A glutamine on a helix stands out at this site on an exosome protein from a Euryarchaeota archaeon, a polar side chain among leucines and a valine. Nearby loops carry aspartates, arginines and histidines. All structures and binding outcomes here are computed, not measured.

Target: MAQCMSIRSIHVKVIASAIDDIELISNAVSNLLHKEAELEITRSKSYHGAMQTTIEGSAKRRRDVKQVANNFPRSFFNDLINNELERRIDDSKFLHFRLDLQEFVKGNIVLVKGDGRRHPVKVRMKIESYPGQDPLTEATKFLSGLATQTTEKDEPSITGS

Starting minibinder: QSLERVAVFELEGDDGSEIKFRIRIEKDSKPMIAFVDVEGPPSEEEYEKVERVVKEFRRRFRKLNNVPVIFIIREIN

Folding the sequences together gives this model.
């Protein structure tokens, strides 16, 4: 039982400007989560006074979480491990990372690295761990497992680097 | 290989300065997408300028009138 660490839930959030095509972004979020995900779309004003739209949705069932994880390319999990993973895990055991919005709306999953901000896709994963387990260690183990997993749609090709 | 067209639009600022906007079109994406790049979060005045740029883009390239637009905001730390 202590060997079965999992992600309990996954949440995706995009804050779109008034100019952005909301349908395009919403479709990309649904494609990442799953077709039947219920998206919450909320309109508000930024503190600059400009209209903005928040698009968010979650995967909370185990099979839905698994499907979301399968939507990420295997190499993404290596990118996550190799780019400041410990800083992406908060005290509440959420793993946080951002995806590049430009790539996301094209159907590509690309990790935002460093401190550049491009109106990102914010992803939050709740880590399920047992008492006494270190969340960083468990997240690394989990992500390593996903990175080496072969899916029906992904064929591992032998690639360098 | 990604195929990209870039259109640069210059608008006159209120003080006579020129403001440049880049609209990049990804030809290989389905649907075709137009990206508008700006640095930093835009003010209300900058939003109005971007709206004019998008209107001018659609006027000059009428075959692209229904191409979805995505605003890409870059912030410098």
């Amino acid at each position: 039982m202590a060997q079965c660490m999992s992600i309990r839930s996954i949440h995706v959030k995009v804050i779109a400007s008034a100019i952005d095509d909301i349908e395009l972004i919403s479709n990309a979020v649904s494609n990442l989560l799953h077709k039947e995900a219920e998206l919450e779309i909320t309109r508000s004003k930024s503190y600059h006074g400009a209209m903005q739209t928040t698009i968010e949705g979650s995967a909370k069932r185990r099979r839905d979480v698994k499907q979301v994880a399968n939507n990420f390319p295997r190499s993404f999990f290596n990118d996550l491990i190799n780019n400041e993973l410990e800083r992406r895990i908060d005290d509440s055991k959420f793993l946080h990372f951002r995806l590049d919005l430009q790539e996301f709306v094209k159907g590509n999953i690309v990790l935002v690295k460093g401190d550049g901000r491009r109106h990102p896709v914010k992803v939050r994963m709740k880590i399920e761990s047992y008492p006494g387990q270190d969340p960083l260690t468990e997240a690394t183990k989990f992500l390593s497992g996903l990175a080496t997993q072969t899916t029906e749609k992904d064929e591992p090709s032998i690639t360098g680097s | 290989q990604s195929l990209e067209r870039v259109a640069v639009f210059e608008l006159e600022g209120d003080d006579g300065s020129e403001i440049k906007f880049r609209i990049r079109i990804e030809k290989d994406s389905k649907p075709m997408i137009a990206f508008v790049d700006v640095e930093g979060p835009p003010s209300e005045e900058e939003y109005e300028k971007v709206e004019r740029v998008v209107k001018e883009f659609r006027r000059r390239f009428r075959k692209l009138n229904n191409v979805p637009v995505i605003f890409i905001i870059r912030e410098i730390n």

Binder strands initially cover target L24, Q102 and V105. Each step is compared with the reference, the best design so far.

## Step 1

Are I to F at position 33 and E to F at 75 predicted gain-of-affinity mutations? No, modelled affinity falls. Binder I33 rests on target L24 and V105, and binder E75 on target R117. The variant has no reliable pose; the rings may fit these spots poorly.

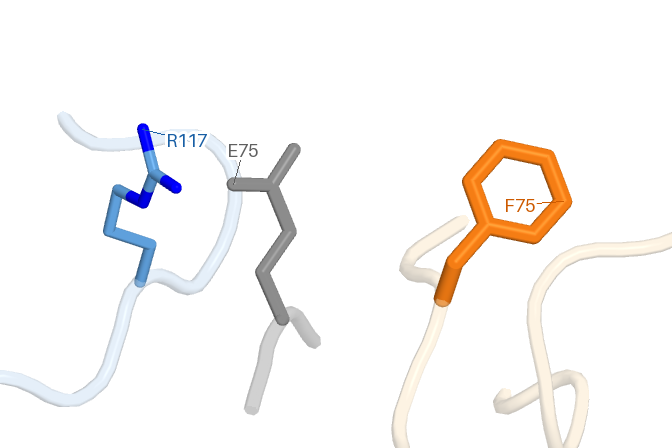
E to F at 75 near target R117, overlaid on the earlier pose, with the old side chain gray, the new orange and target residues blue. Throughout, dashed lines are the polar contacts of just the one model drawn; some don't hold up in repeat predictions, and the text doesn't count them.

## Step 2

Would I to P at position 33, F to W at 35 and F to Y at 71 mature predicted affinity? No, they erode it. Binder F35 lies against target Q102, V105 and K106, while F71 hydrogen-bonds to target D20 through backbone. Proline at 33 could disrupt the strand, but the uncertain pose leaves the cause open.

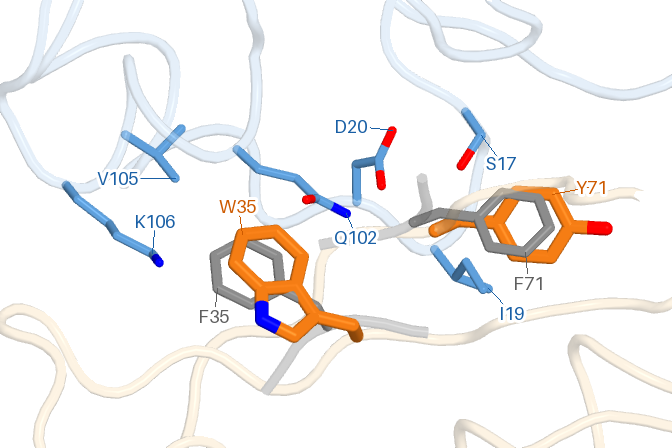
F to W at 35 and F to Y at 71, with target D20, Q102, V105 and K106.

## Step 3

Is modelled binding lost with F to Q at position 35 and I to W at 72? Yes, it declines sharply. Both original residues touch target Q102. Trading a ring for a polar amide while adding bulk nearby may spoil that fit, and no dependable pose emerges.

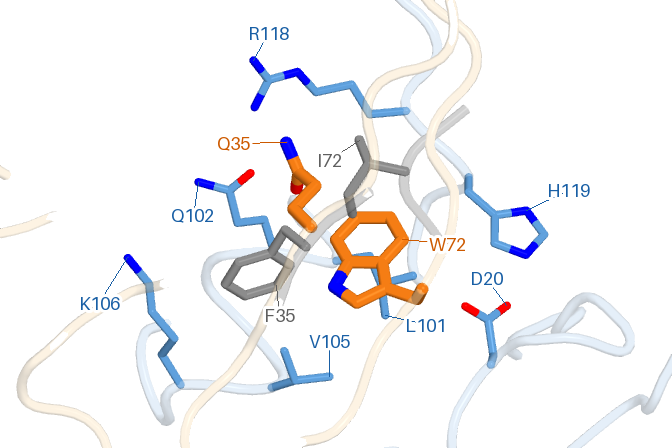
I to W at 72 and F to Q at 35, overlaid on the earlier pose near target Q102 and V105.

## Step 4

How do R to F at position 24, E to L at 26, I to A at 33 and E to Q at 75 change predicted affinity? They lower it greatly. The new side chains cannot reproduce binder R24's hydrogen bond to target Q102 or E26's salt bridge to target K106. Their own placement is uncertain.

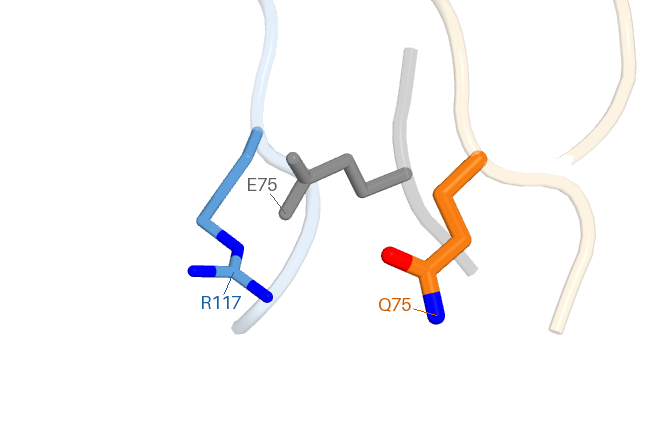
E to Q at 75 beside target R117, overlaid on the earlier pose.

## Step 5

Any binding benefit from I to Y at position 70 and I to S at 73? Yes, a predicted benefit, and both enter the reference. Binder I70 touched target L24, I25, L101 and V105; tyrosine lies on D21 and L24 instead. Where binder I73 leaned on target H119, serine touches I19 and hydrogen-bonds to S17 and D20. A small hydroxyl plausibly suits this polar loop, though the mutations share the credit. Binder R58 also gains a salt bridge to target D21.

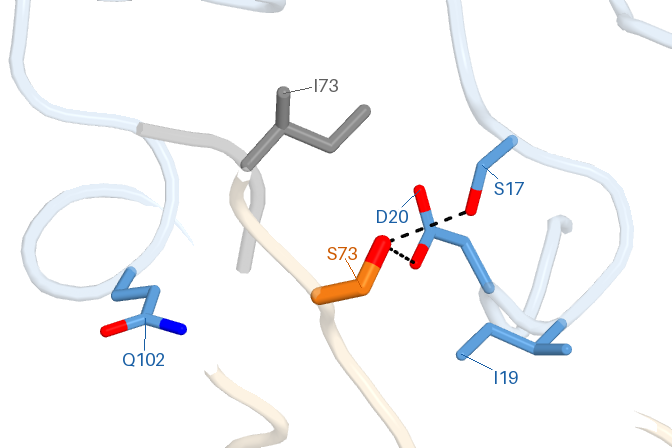
I to S at 73 with target S17, I19 and D20, the old binder overlaid on the new pose.

## Step 6

Do R to L at position 24, F to W at 35 and E to P at 51 raise predicted affinity? No, it drops steeply, without a trustworthy pose. Leucine cannot keep the side-chain hydrogen bond to target Q102, and proline may distort the binder helix where E51 meets target A18 and I19.

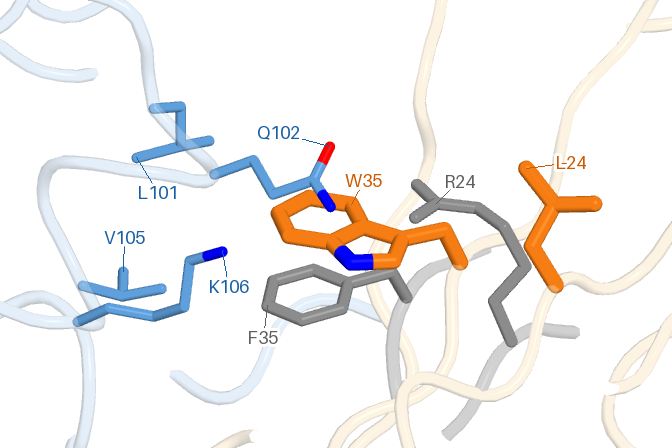
F to W at 35 and R to L at 24, near target Q102, V105 and K106.

## Step 7

Would D to V at position 28, E to A at 44 and R to S at 74 count as affinity-maturing in the model? Yes, predicted affinity improves, and all are kept. Binder R74 sat close to target R117; serine retains contact with Q102 and probably relieves that repulsion. Binder residue 44 moves from target G49 to H48, while 28 makes no lasting contact either way.

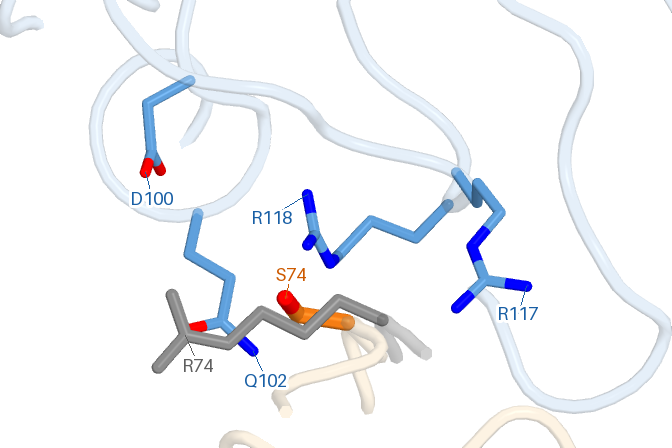
R to S at 74, with target D100, Q102, R117 and R118.

## Step 8

Is predicted binding lost with P to K at position 42 and I to M at 76? Yes, it declines. Neither position steadily touches the target, before or after. Binder Y47 loses its hold on target S17 and I19, but the contacts do not show why.

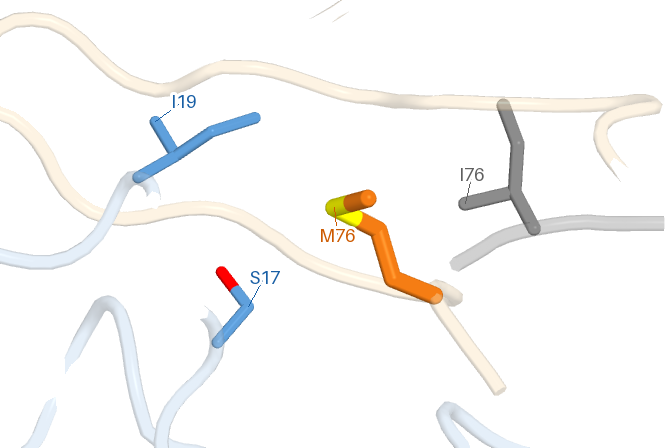
I to M at 76 near target S17 and I19, the old binder overlaid on the new pose.

## Step 9

What do R to M at position 24, F to L at 35, I to F at 72 and E to F at 75 do to predicted affinity? They cut it severely. In the reference, binder I72 now nestles among target L24, I25, L101, Q102 and V105. Phenylalanine, perhaps too large, loses L101 and Q102 as the pose shifts. Binder L35 reaches only Q102, and M24 and F75 make no steady contact.

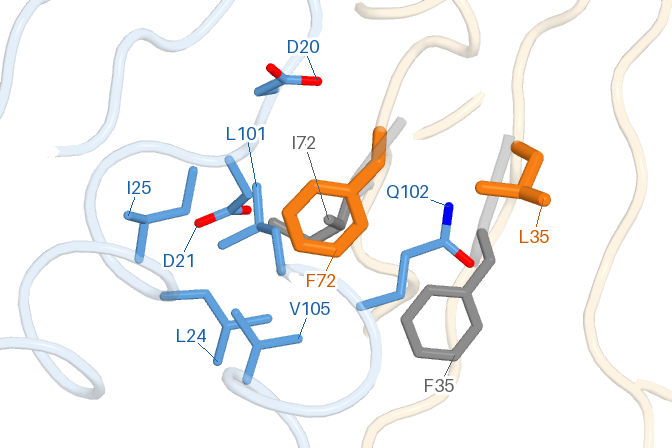
I to F at 72 and F to L at 35, with target L24, I25, L101, Q102 and V105.

## Step 10

Any predicted benefit from R to H at position 24, E to P at 26 and D to G at 37? None, they are a major liability. Binder R24 and D37 hydrogen-bond to target Q102, and E26 pairs with target K106. Proline and glycine may also destabilize the strands; the variant cannot be placed reliably.

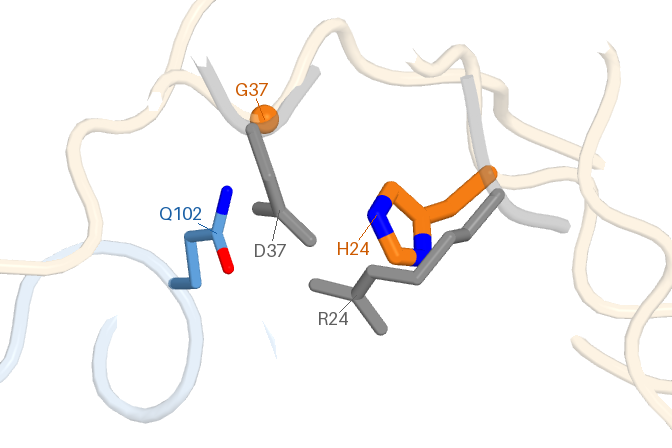
D to G at 37 and R to H at 24 around target Q102, overlaid on the earlier pose.

## Step 11

Do Y to W at position 47, R to I at 62, S to R at 74 and E to D at 75 bring a predicted affinity gain? No, a reduction. Binder R74 gains a salt bridge to target D100 but again approaches R117, and D75 hydrogen-bonds to target R118's backbone. Binder W47 lacks tyrosine's hydrogen bond to target S17, and 62 stays uninvolved. Renewed repulsion may outweigh the added bonds.

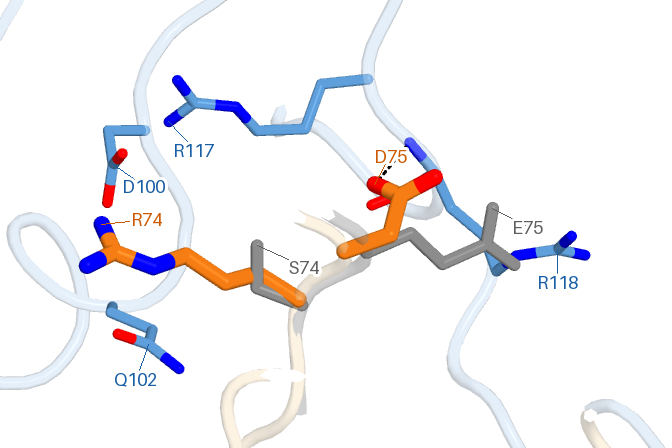
S to R at 74 and E to D at 75, with target D100, Q102, R117 and R118.

## Step 12

Would F to A at position 35 and D to E at 37 mature modelled affinity? No, they erode it badly. Alanine only grazes target Q102, giving up V105 and K106, and the longer glutamate loses aspartate's hydrogen bond to Q102. Side-chain size seems to matter here.

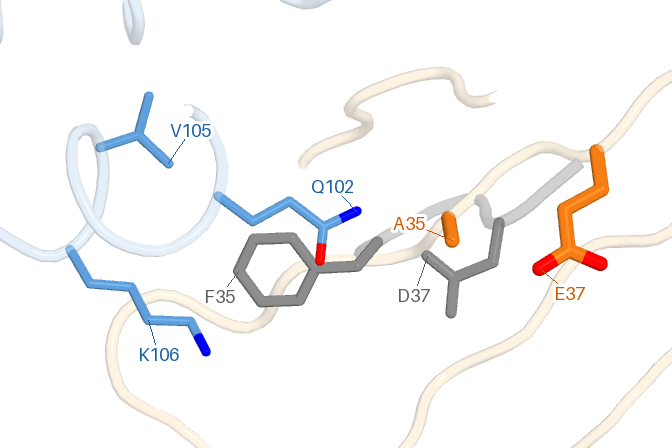
F to A at 35 and D to E at 37, facing target Q102, V105 and K106.

## Step 13

Is modelled binding lost with E to Q at position 26, F to R at 35, A to E at 44 and N to R at 77? Yes, it falls a long way. Binder Q26 forfeits the salt bridge to target K106, while R35 brings a positive charge near that lysine, a likely penalty. Binder E44 still touches target H48, and R77 merely brushes D115 and G116.

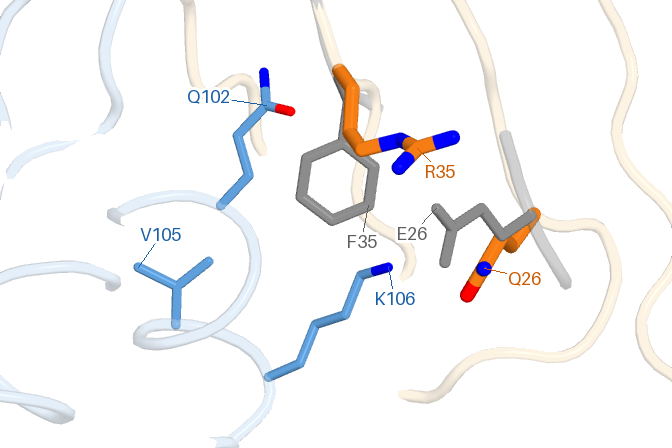
F to R at 35 and E to Q at 26, beside target Q102, V105 and K106.

## Step 14

How does predicted affinity respond to R to N at position 24, F to L at 35, S to H at 74 and N to L at 77? It drops markedly. Binder H74 leaves target Q102 to hydrogen-bond with R118, and binder residues 24, 37 and 72 also lose their bonds to Q102, which may explain the drop. Binder L35 misses target V105 and K106; L77 only skims S17 and I19.

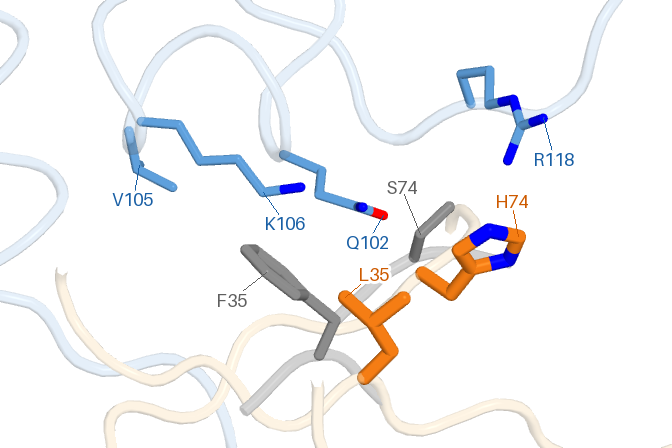
S to H at 74 and F to L at 35, with target Q102, V105, K106 and R118.

## Step 15

Any binding benefit from P to K at position 31, P to K at 42, Y to W at 47 and N to G at 66? Yes, a predicted benefit, and all carry forward. Binder K31 rests on target L24, which proline hardly reached, and may better suit a strand. Binder W47 leaves target S17 and I19; 42 and 66 remain out of contact. Binder S73 gains a backbone hydrogen bond to target H119, although R24 and E26 lose their bonds to the target. Both K42 and W47 appeared in losing variants, so credit is hard to assign.

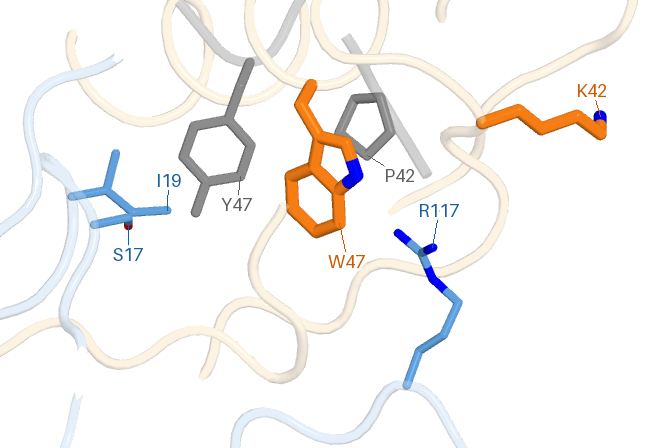
Y to W at 47 and P to K at 42, with target S17, I19 and R117.

## Step 16

Are F to L at position 35, R to H at 58 and F to Q at 71 predicted gain-of-affinity mutations? No, modelled affinity is much reduced. Binder H58 loses arginine's salt bridge to target D21 and hydrogen bond to I19's backbone, while L35 loses target K106. Binder Q71 keeps backbone pairing with D21 and bonds to I19, apparently too little compensation as the pose shifts.

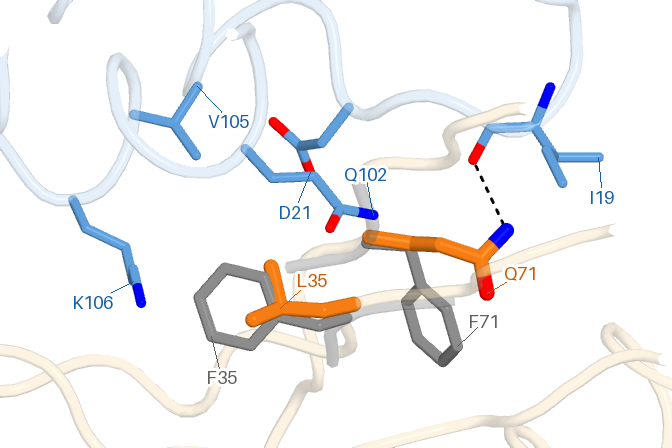
F to Q at 71 and F to L at 35, with target I19, D21, Q102 and K106.

## What this target wants

The best design comes from step 15, with a confidently modelled interface and predicted binding far better than the start.

Final sequence: QSLERVAVFELEGDDGSEIKFRIRIEKVSKKMIAFVDVEGPKSAEEWEKVERVVKEFRRRFRKLNGVPVYFISSEIN

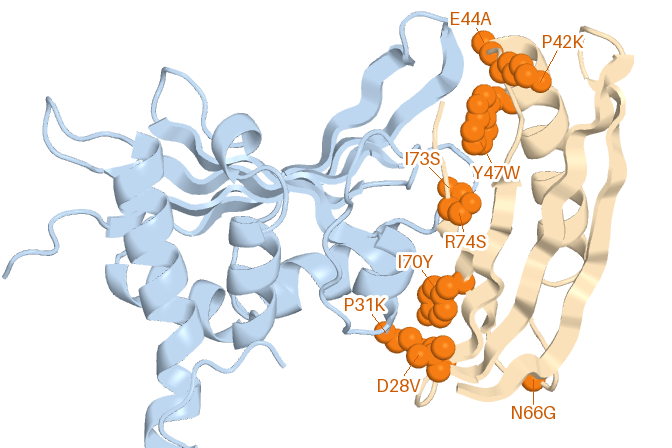
The final complex, target pale blue and binder pale orange, with side chains that differ from the start as orange spheres.

The predictions favor a binder strand running along the target's loops, with backbone bonds from F71 to target D21 and from S74 to target H119. They favor isoleucine at binder 72 for the hydrophobic patch of target L24, I25, L101 and V105, with Y70, I33 and K31 also covering L24. Small polar serines suit binder 73 and 74. Binder R58 and E75 supply opposite charges to target D21 and R117.

Phenylalanine is favored at binder 35, against target Q102 and K106: every variant replacing it fares worse in prediction, though none changes it alone. Replacing binder R24 carries the same warning, even though its hydrogen bond is absent at the end. The predictions argue against bulky rings at 72, new prolines in strands or helices, and arginines close to target K106 or R117.